# Fitting a minibinder to the 3'-phosphoesterase domain of DNA ligase D

The binder covers a patch of strands and loops where hydrophobic side chains lie among charged ones. The target is a DNA ligase D 3'-phosphoesterase domain-containing protein, and the binder is a helical, 65-residue minibinder. All structures and binding effects here are computed rather than measured.

Target: MPIFVIHEHRAKKLHWDLRLESGGVLKSWAVPKQPPRSKNLKRLAISVEDHPKSYANFQGEIKEGYGKGRVRIWDKGNYSFESKSPKKLVFILQGKILKGKYCLIKADFKDSDDKKKNDQWLFFRIK

Starting binder: MSEEEKEEARYRYLKKKLEKALAEAQKNPGSIKLKKYAKKIAFQAAMVGDEEAVELYEKVVKELN

Predicted complex (target, then binder):
Amino acid sequence: MPIFVIHEHRAKKLHWDLRLESGGVLKSWAVPKQPPRSKNLKRLAISVEDHPKSYANFQGEIKEGYGKGRVRIWDKGNYSFESKSPKKLVFILQGKILKGKYCLIKADFKDSDDKKKNDQWLFFRIK
Amino acid sequence: MSEEEKEEARYRYLKKKLEKALAEAQKNPGSIKLKKYAKKIAFQAAMVGDEEAVELYEKVVKELN
Repeated sequence: MPIFVIHEHRAKKLHWDLRLESGGVLKSWAVPKQPPRSKNLKRLAISVEDHPKSYANFQGEIKEGYGKGRVRIWDKGNYSFESKSPKKLVFILQGKILKGKYCLIKADFKDSDDKKKNDQWLFFRIK
Repeated sequence: MSEEEKEEARYRYLKKKLEKALAEAQKNPGSIKLKKYAKKIAFQAAMVGDEEAVELYEKVVKELN
């Protein structure tokens, strides 16, 4: 089964990084607030660049650059997709902290002529 | 005021704001800007509402696309 990891990143701004193993990489979202443990609690999640699969086990200090700060594993486990589309992901997390059915829904208010990339998603627990 | 009461009040505010935004977009059906604004309000409402609010967001996006 594929893995997920959530890194807690104490950088300039404290945030959490949700990473889902898919297609040989870690699909990643930055979550500015602690990931949702309660049913129906919803978080903004910002899609970011894919990470190498080996990064899932990383903990430590990033000493230089934009991501300078301390990284630790906040949660880790297996996951599975229940459904998957370009703008909506429904998946089951089997973590130590996050357990249950979760959803990521991409914000869709950018039109084709908009120059700015829309990378905002809604992240929440269903069950 | 409890956390749930604060979220419910914010949701009611955002729903009223959404109703106005949808009405403006309906008056100007060629306005991409008004449609974008309405979708943004619906997304904000989905963030604080329950499952119904998420369904409303998806409906608004489908109708305005």

Each design makes replacements in the parent, the best binder so far.

## Design 1

Binder Met47 rests against target Leu122, while binder Glu7 has no steady target contact. Would E7N with M47Y hurt the binder's grip?

Prediction: No, it should improve it, and this becomes the parent. Tyr47 reaches target Lys42 and Arg43 as well as Leu122; Asn7 stays off the interface. Binder Tyr57 gains a hydrogen bond to the backbone of target Lys106, while binder Val54 loses Lys42. The broader ring probably helps, though neither replacement is tested alone.

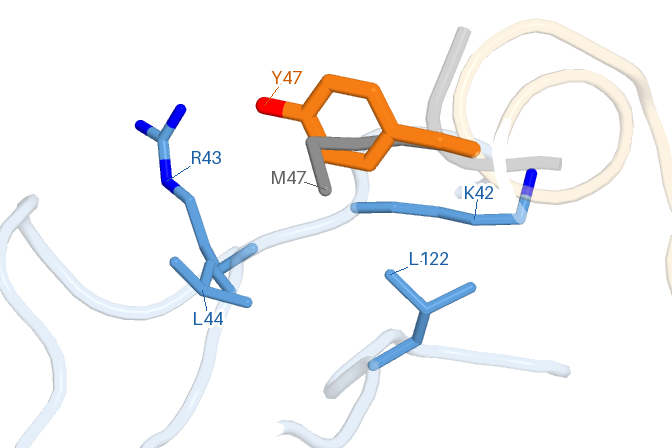
M47Y, with the old side chain gray, the new one orange, and target Lys42, Arg43, Leu44 and Leu122 blue. Each close-up shows one of several predicted models, with close polar atoms joined by dashes; only those that persist from model to model count as bonds in the text.

## Design 2

Binder Ala46 grazes target Lys42 and Leu122, binder Asp50 grazes Lys42, and binder Asn65 hydrogen-bonds to target Asp108; binder Ile32 has no steady partner. I32Q, A46E, D50E and N65K: good idea or bad?

Prediction: Bad idea; modelled binding drops sharply, and no reliable complex emerges. Glutamate may be too large and charged for alanine's place beside Leu122, but any of the four could contribute.

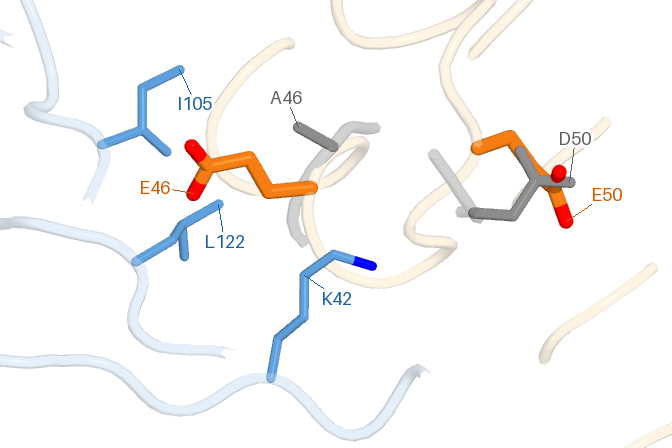
A46E and D50E laid onto the parent's pose, near target Lys42, Ile105 and Leu122.

## Design 3

Binder Lys39 lies against target Phe109, and binder Val61 against target Asp108. Binder Tyr47 covers target Lys42, Arg43 and Leu122, with binder Asp50 brushing Lys42. Do K39Y, Y47E, D50Y and V61K strengthen binding?

Prediction: No, expected binding gets much weaker, and the binder's placement is uncertain. Losing the ring at 47 is one plausible cause among several.

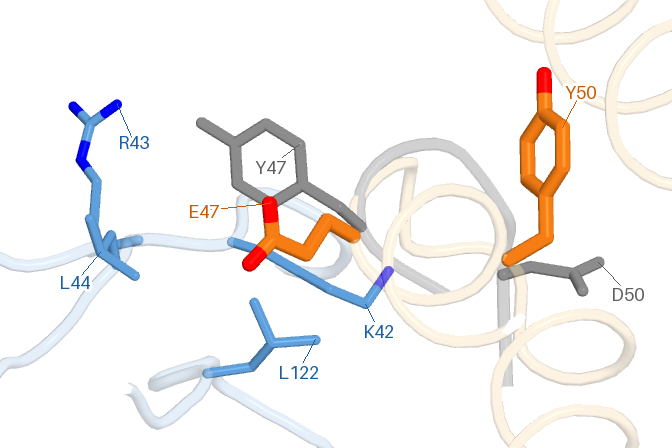
Y47E and D50Y laid onto the parent's pose, beside target Lys42, Arg43 and Leu122.

## Design 4

Binder Ile32 has no lasting contact, whereas binder Tyr47 spans target Lys42, Arg43 and Leu122. Briefly: I32K plus Y47D, and binding?

Prediction: The pair should impair it. Lys32 finds no partner, and Asp47 keeps only Leu122. This patch, although positively charged, seems to prefer a ring lying along its side chains to a short acid.

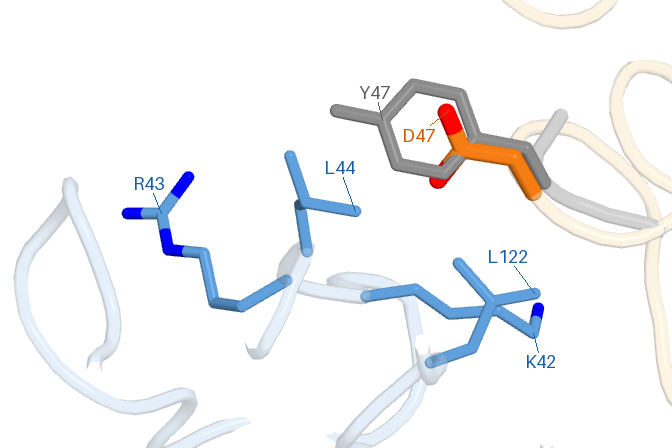
Y47D beside target Lys42, Arg43 and Leu122.

## Design 5

Binder Lys36 forms salt bridges with target Asp111 and Asp114. Is K36G worth pursuing?

Prediction: Yes, it is expected to bind better and becomes the parent. Gly36 gives up both bridges and only skims target Phe109. The contacts do not explain the gain.

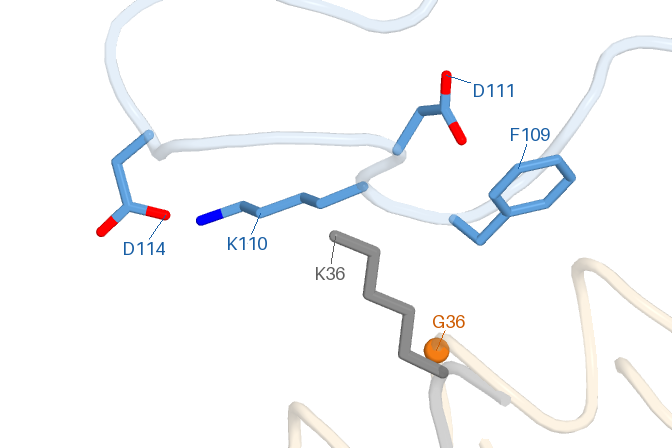
K36G near target Phe109, Asp111 and Asp114.

## Design 6

Binder Tyr57 sits against target Ile105 and hydrogen-bonds to the target backbone at Lys106 and Asp108; binder Glu51 has no steady contact. May I ask whether E51S with Y57Q is bad news for binding?

Prediction: Yes, very bad news in the model, which gives no dependable pose. Glutamine can form hydrogen bonds, but probably lacks the reach and flat surface that tyrosine supplies here.

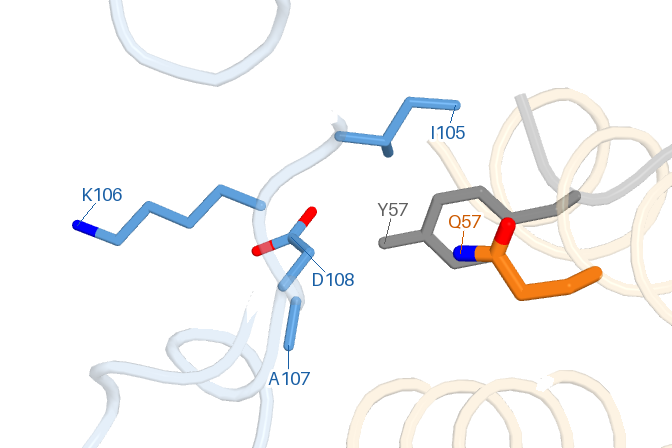
Y57Q beside target Ile105, Lys106 and Asp108.

## Design 7

Binder Phe43 nestles among target Ala107, Phe109, Trp121 and Leu122, and binder Ala46 makes a backbone hydrogen bond with target Lys42. Would F43L with A46E hurt the grip?

Prediction: Yes, it should weaken greatly, and the docking is unreliable. Leucine may underfill this hydrophobic site, glutamate may bring charge too close to it, or both.

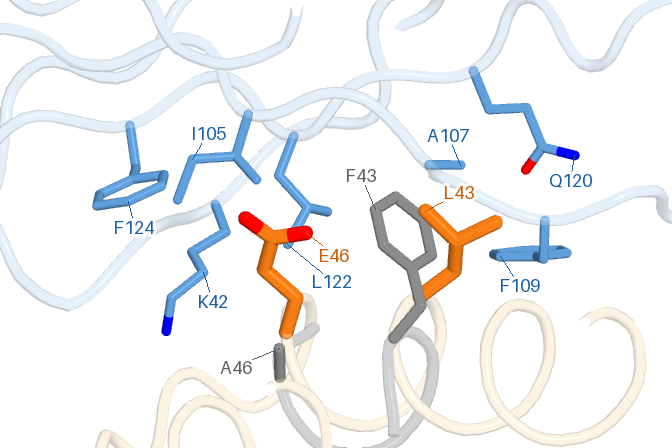
F43L and A46E laid onto the parent's pose, near target Lys42, Ala107, Phe109 and Leu122.

## Design 8

Binder Val54 touches target Phe124, and binder Val61 touches target Asp108. V54A with V61R: good idea or bad?

Prediction: Bad idea; computed binding falls steeply, without a trustworthy pose. Alanine may fall short of Phe124, and arginine may be too bulky to profit from Asp108's opposite charge.

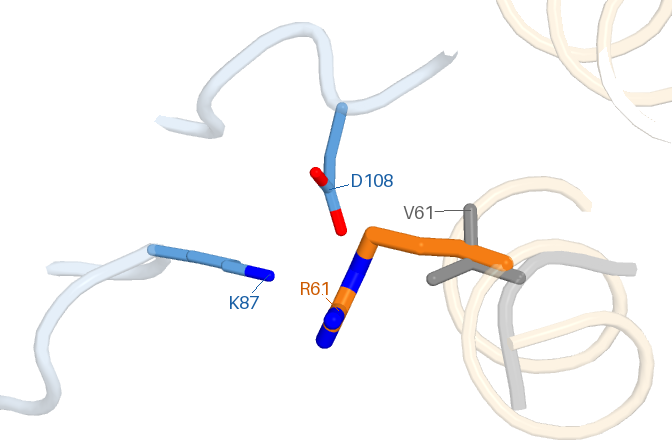
V61R near target Lys87 and Asp108.

## Design 9

Binder Glu58 lies against target Lys88 and forms a salt bridge with it. Does E58M strengthen binding?

Prediction: No, modelled binding gets weaker. Met58 only brushes target Lys88 and Ile105. The likely cost is the charge pair, which a hydrophobic side chain cannot replace.

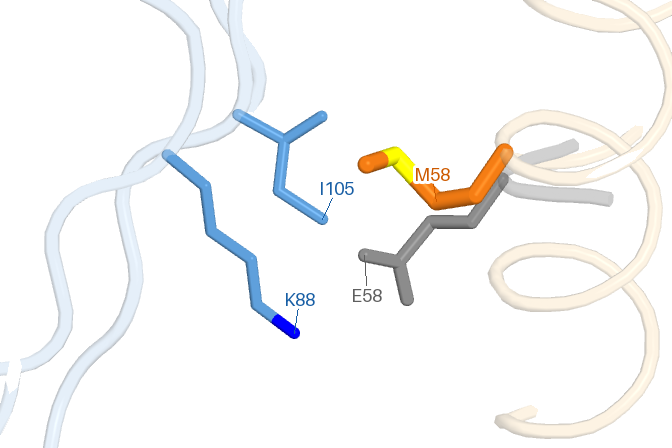
E58M beside target Lys88 and Ile105.

## Design 10

Binder Lys39, Lys40 and Phe43 all meet target Phe109, with Phe43 also filling the neighboring hydrophobic site. Binder Tyr57 holds target Ile105 and the nearby backbone. Briefly: K39I, K40N, F43M and Y57F, and binding?

Prediction: They should impair it severely, and the complex is uncertain. Phenylalanine lacks tyrosine's hydrogen-bonding hydroxyl, and the other replacements may loosen the enclosure of Phe109.

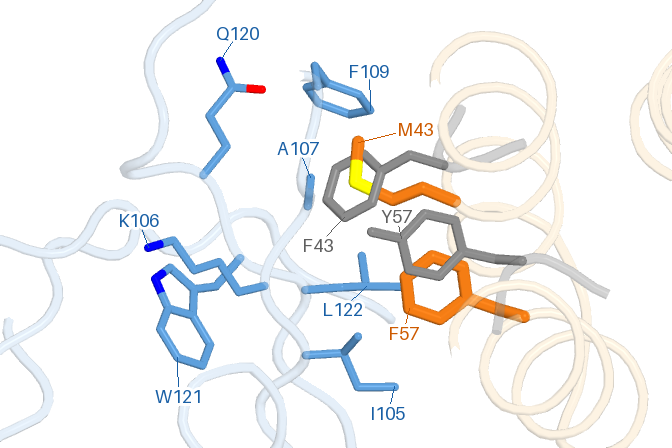
F43M and Y57F near target Ile105, Lys106, Phe109 and Leu122.

## Design 11

Binder Lys40 leans on target Phe109, while binder Phe43 contacts target Ala107, Phe109, Trp121 and Leu122. Is K40N with F43M worth pursuing?

Prediction: No, it is expected to bind far worse, again with no settled pose. This pair is damaging even with binder Lys39 and Tyr57 intact. Lysine's long carbon chain and phenylalanine's rigid ring may both matter.

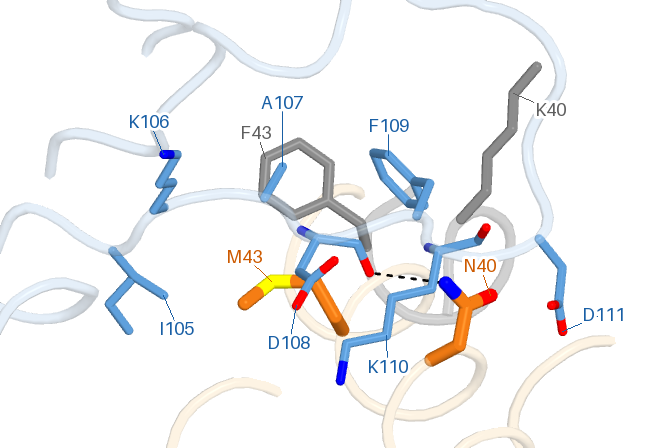
F43M and K40N near target Ala107, Phe109 and Lys110.

## Design 12

Binder Gly36 skims target Phe109; binder Glu8, Ala9 and Val48 make no steady contact. May I ask whether E8A, A9I, G36R and V48A are bad news?

Prediction: No, they are good news for computed binding, and all carry forward. Arg36 lies against target Lys110 and hydrogen-bonds to its backbone. Binder Glu3 now forms salt bridges with target Lys33 and Arg43 and touches target Leu41. The wider footprint may explain the gain, but no single replacement can claim it.

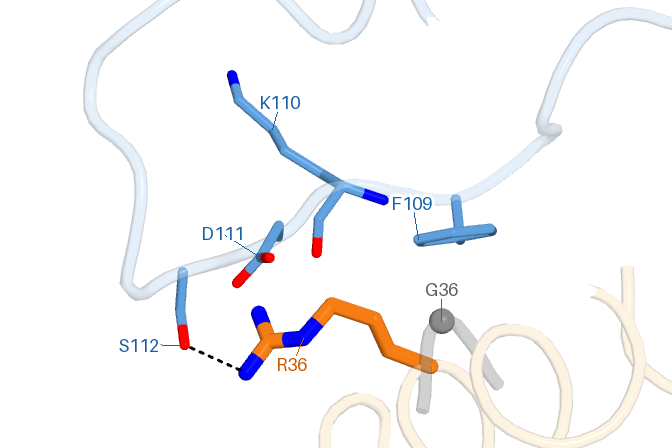
G36R beside target Phe109, Lys110 and Asp111.

## Design 13

Neither Tyr37 nor Lys59 of the binder steadily touches the target. Would Y37R with K59R hurt the grip?

Prediction: No, it should improve it, and both replacements join the parent. Neither arginine makes a lasting contact, so the interface offers no direct explanation.

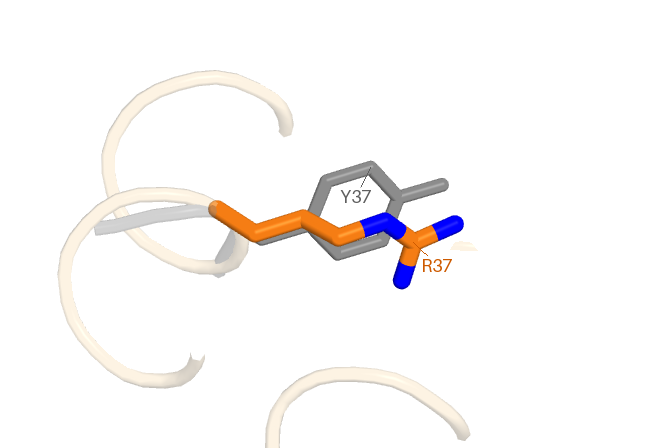
Y37R, with no target residue close enough to draw.

## Design 14

Binder Glu58 still pairs with target Lys88. E58Q: good idea or bad?

Prediction: Bad idea; expected binding drops sharply. Gln58 merely grazes target Lys88 and Ile105. Binder Arg36 and Tyr57 lose their packing against target Lys110 and Ile105, respectively, though binder Ile32 picks up target Asp111. Glutamine nearly matches glutamate in shape, so this result, like E58M, suggests that the charge matters.

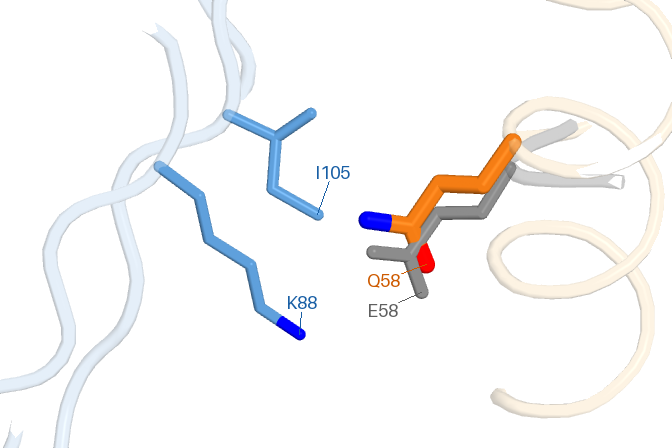
E58Q beside target Lys88 and Ile105.

## Design 15

Binder Phe43 is surrounded by target Ala107, Phe109, Gln120, Trp121 and Leu122. Does F43R strengthen binding?

Prediction: No, modelled binding gets far weaker, and the binder cannot be placed reliably. This lone replacement shows that the position is sensitive, probably because burying a charge among mostly nonpolar neighbors is costly.

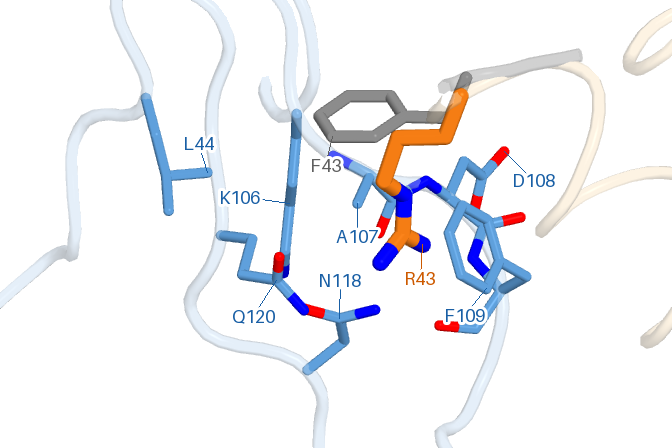
F43R laid onto the parent's pose, near target Ala107, Phe109 and Gln120.

## Design 16

Binder Phe43 fills the hydrophobic site, and binder Tyr47 covers target Lys42, Arg43 and Leu122. Binder Asp50 brushes Lys42, and binder Asn65 hydrogen-bonds to target Asp108. Briefly: F43W, Y47F, D50N and N65E, and binding?

Prediction: They should impair it greatly. Trp43 adds target Lys106 and a hydrogen bond to target Gln120, Phe47 adds target Leu44, and Asn50 still brushes Lys42. However, Glu65 loses Asp108, binder Glu4 leaves target Leu41, and binder Tyr57 loses target Ile105 and its bond to Lys106. Tryptophan may crowd Tyr57, and Asp108 may repel glutamate, outweighing the added contacts.

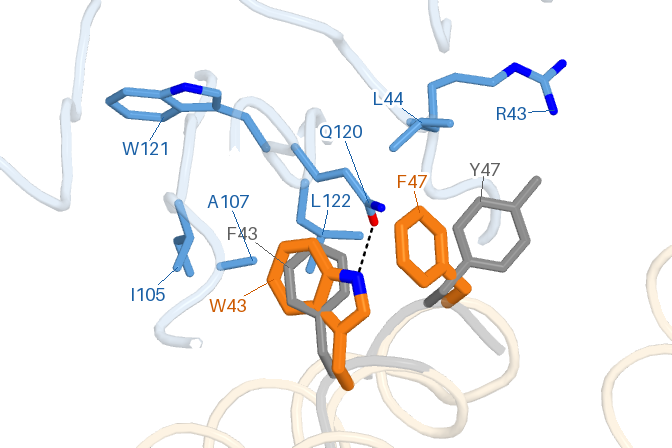
F43W and Y47F near target Arg43, Leu44, Gln120 and Leu122.

## Design 17

Binder Tyr47 spans target Lys42, Arg43 and Leu122, and binder Asp50 grazes Lys42; binder Gln26 and Lys62 lack steady contacts. Is the Q26K, Y47D, D50G and K62A variant worth pursuing?

Prediction: No, it should bind far worse. Asp47 retains only Leu122, Gly50 grazes Lys42, and the other two remain unengaged. Binder Glu58 gains target Ile105, while binder Glu4 loses target Leu41. As in Design 4, the missing ring is a likely contributor.

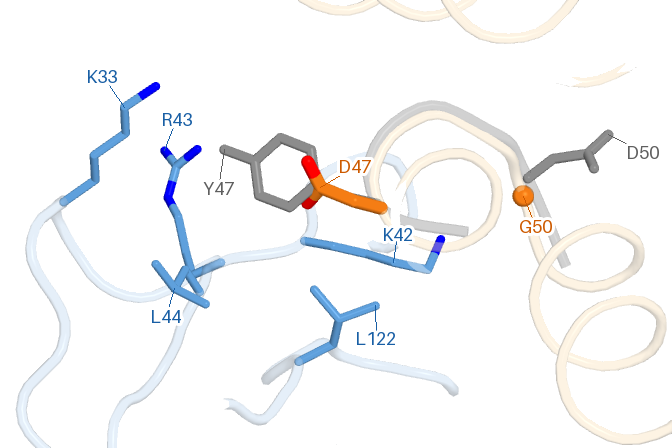
Y47D and D50G near target Lys42, Arg43 and Leu122.

## Design 18

Binder Tyr47 rests on target Lys42, Arg43 and Leu122, and binder Glu58 pairs with target Lys88. May I ask whether Y47E with E58Y is bad news?

Prediction: Yes, computed binding is far weaker. Glu47 keeps only Leu122, and Tyr58 scarcely reaches target Lys88 and Ile105. Binder Arg36, Val54 and Tyr57 lose their packing against target Lys110, Phe124 and Ile105, respectively. Ring and acid apparently cannot trade places.

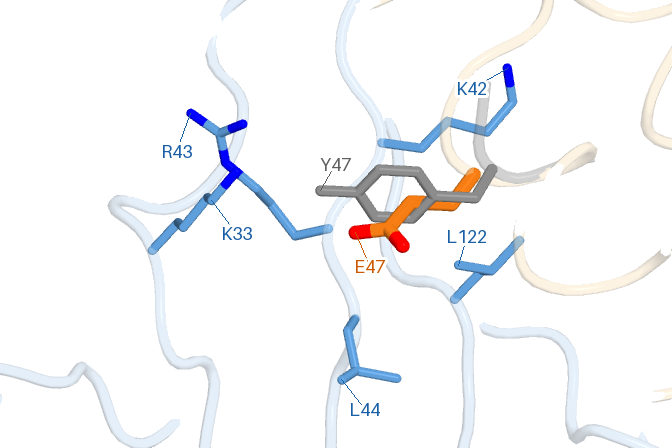
Y47E beside target Lys42, Arg43 and Leu122.

## What does this target want from a binder?

Design 13 is the best overall, with a confidently modelled interface and far better predicted binding than the start. It carries E7N, E8A, A9I, K36R, Y37R, M47Y, V48A and K59R.

Final binder: MSEEEKNAIRYRYLKKKLEKALAEAQKNPGSIKLKRRAKKIAFQAAYAGDEEAVELYERVVKELN

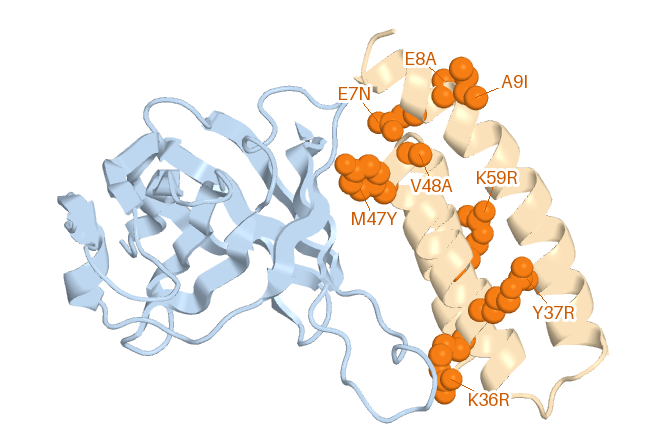
The final complex, with the target pale blue, the binder pale orange, and side chains that differ from the start as orange spheres.

The predictions favor three aromatic anchors on the binder. Phe43 fills the hydrophobic site around target Phe109 and Leu122, Tyr47 covers target Lys42, Arg43 and Leu122, and Tyr57 combines packing against target Ile105 with hydrogen bonds to the backbone. They also favor a negative charge at binder position 58, facing target Lys88.

The supporting contacts are less directly tested. The binder's long Lys39 and Lys40 flank target Phe109, its Val54 meets target Phe124, and its Val61 and Asn65 meet target Asp108. Its small Ala46 and Gly49 make backbone hydrogen bonds with target Lys42, while its Glu3 and Glu4 extend the interface around target Leu41. Binder position 36 appears permissive, since glycine and arginine both occur in improved designs.

The predictions argue against arginine at binder position 43, acids at 47 and neutral side chains at 58. Other changes at 43 or 57, and glutamate at 46, also look risky, although they appear only in combination with other replacements.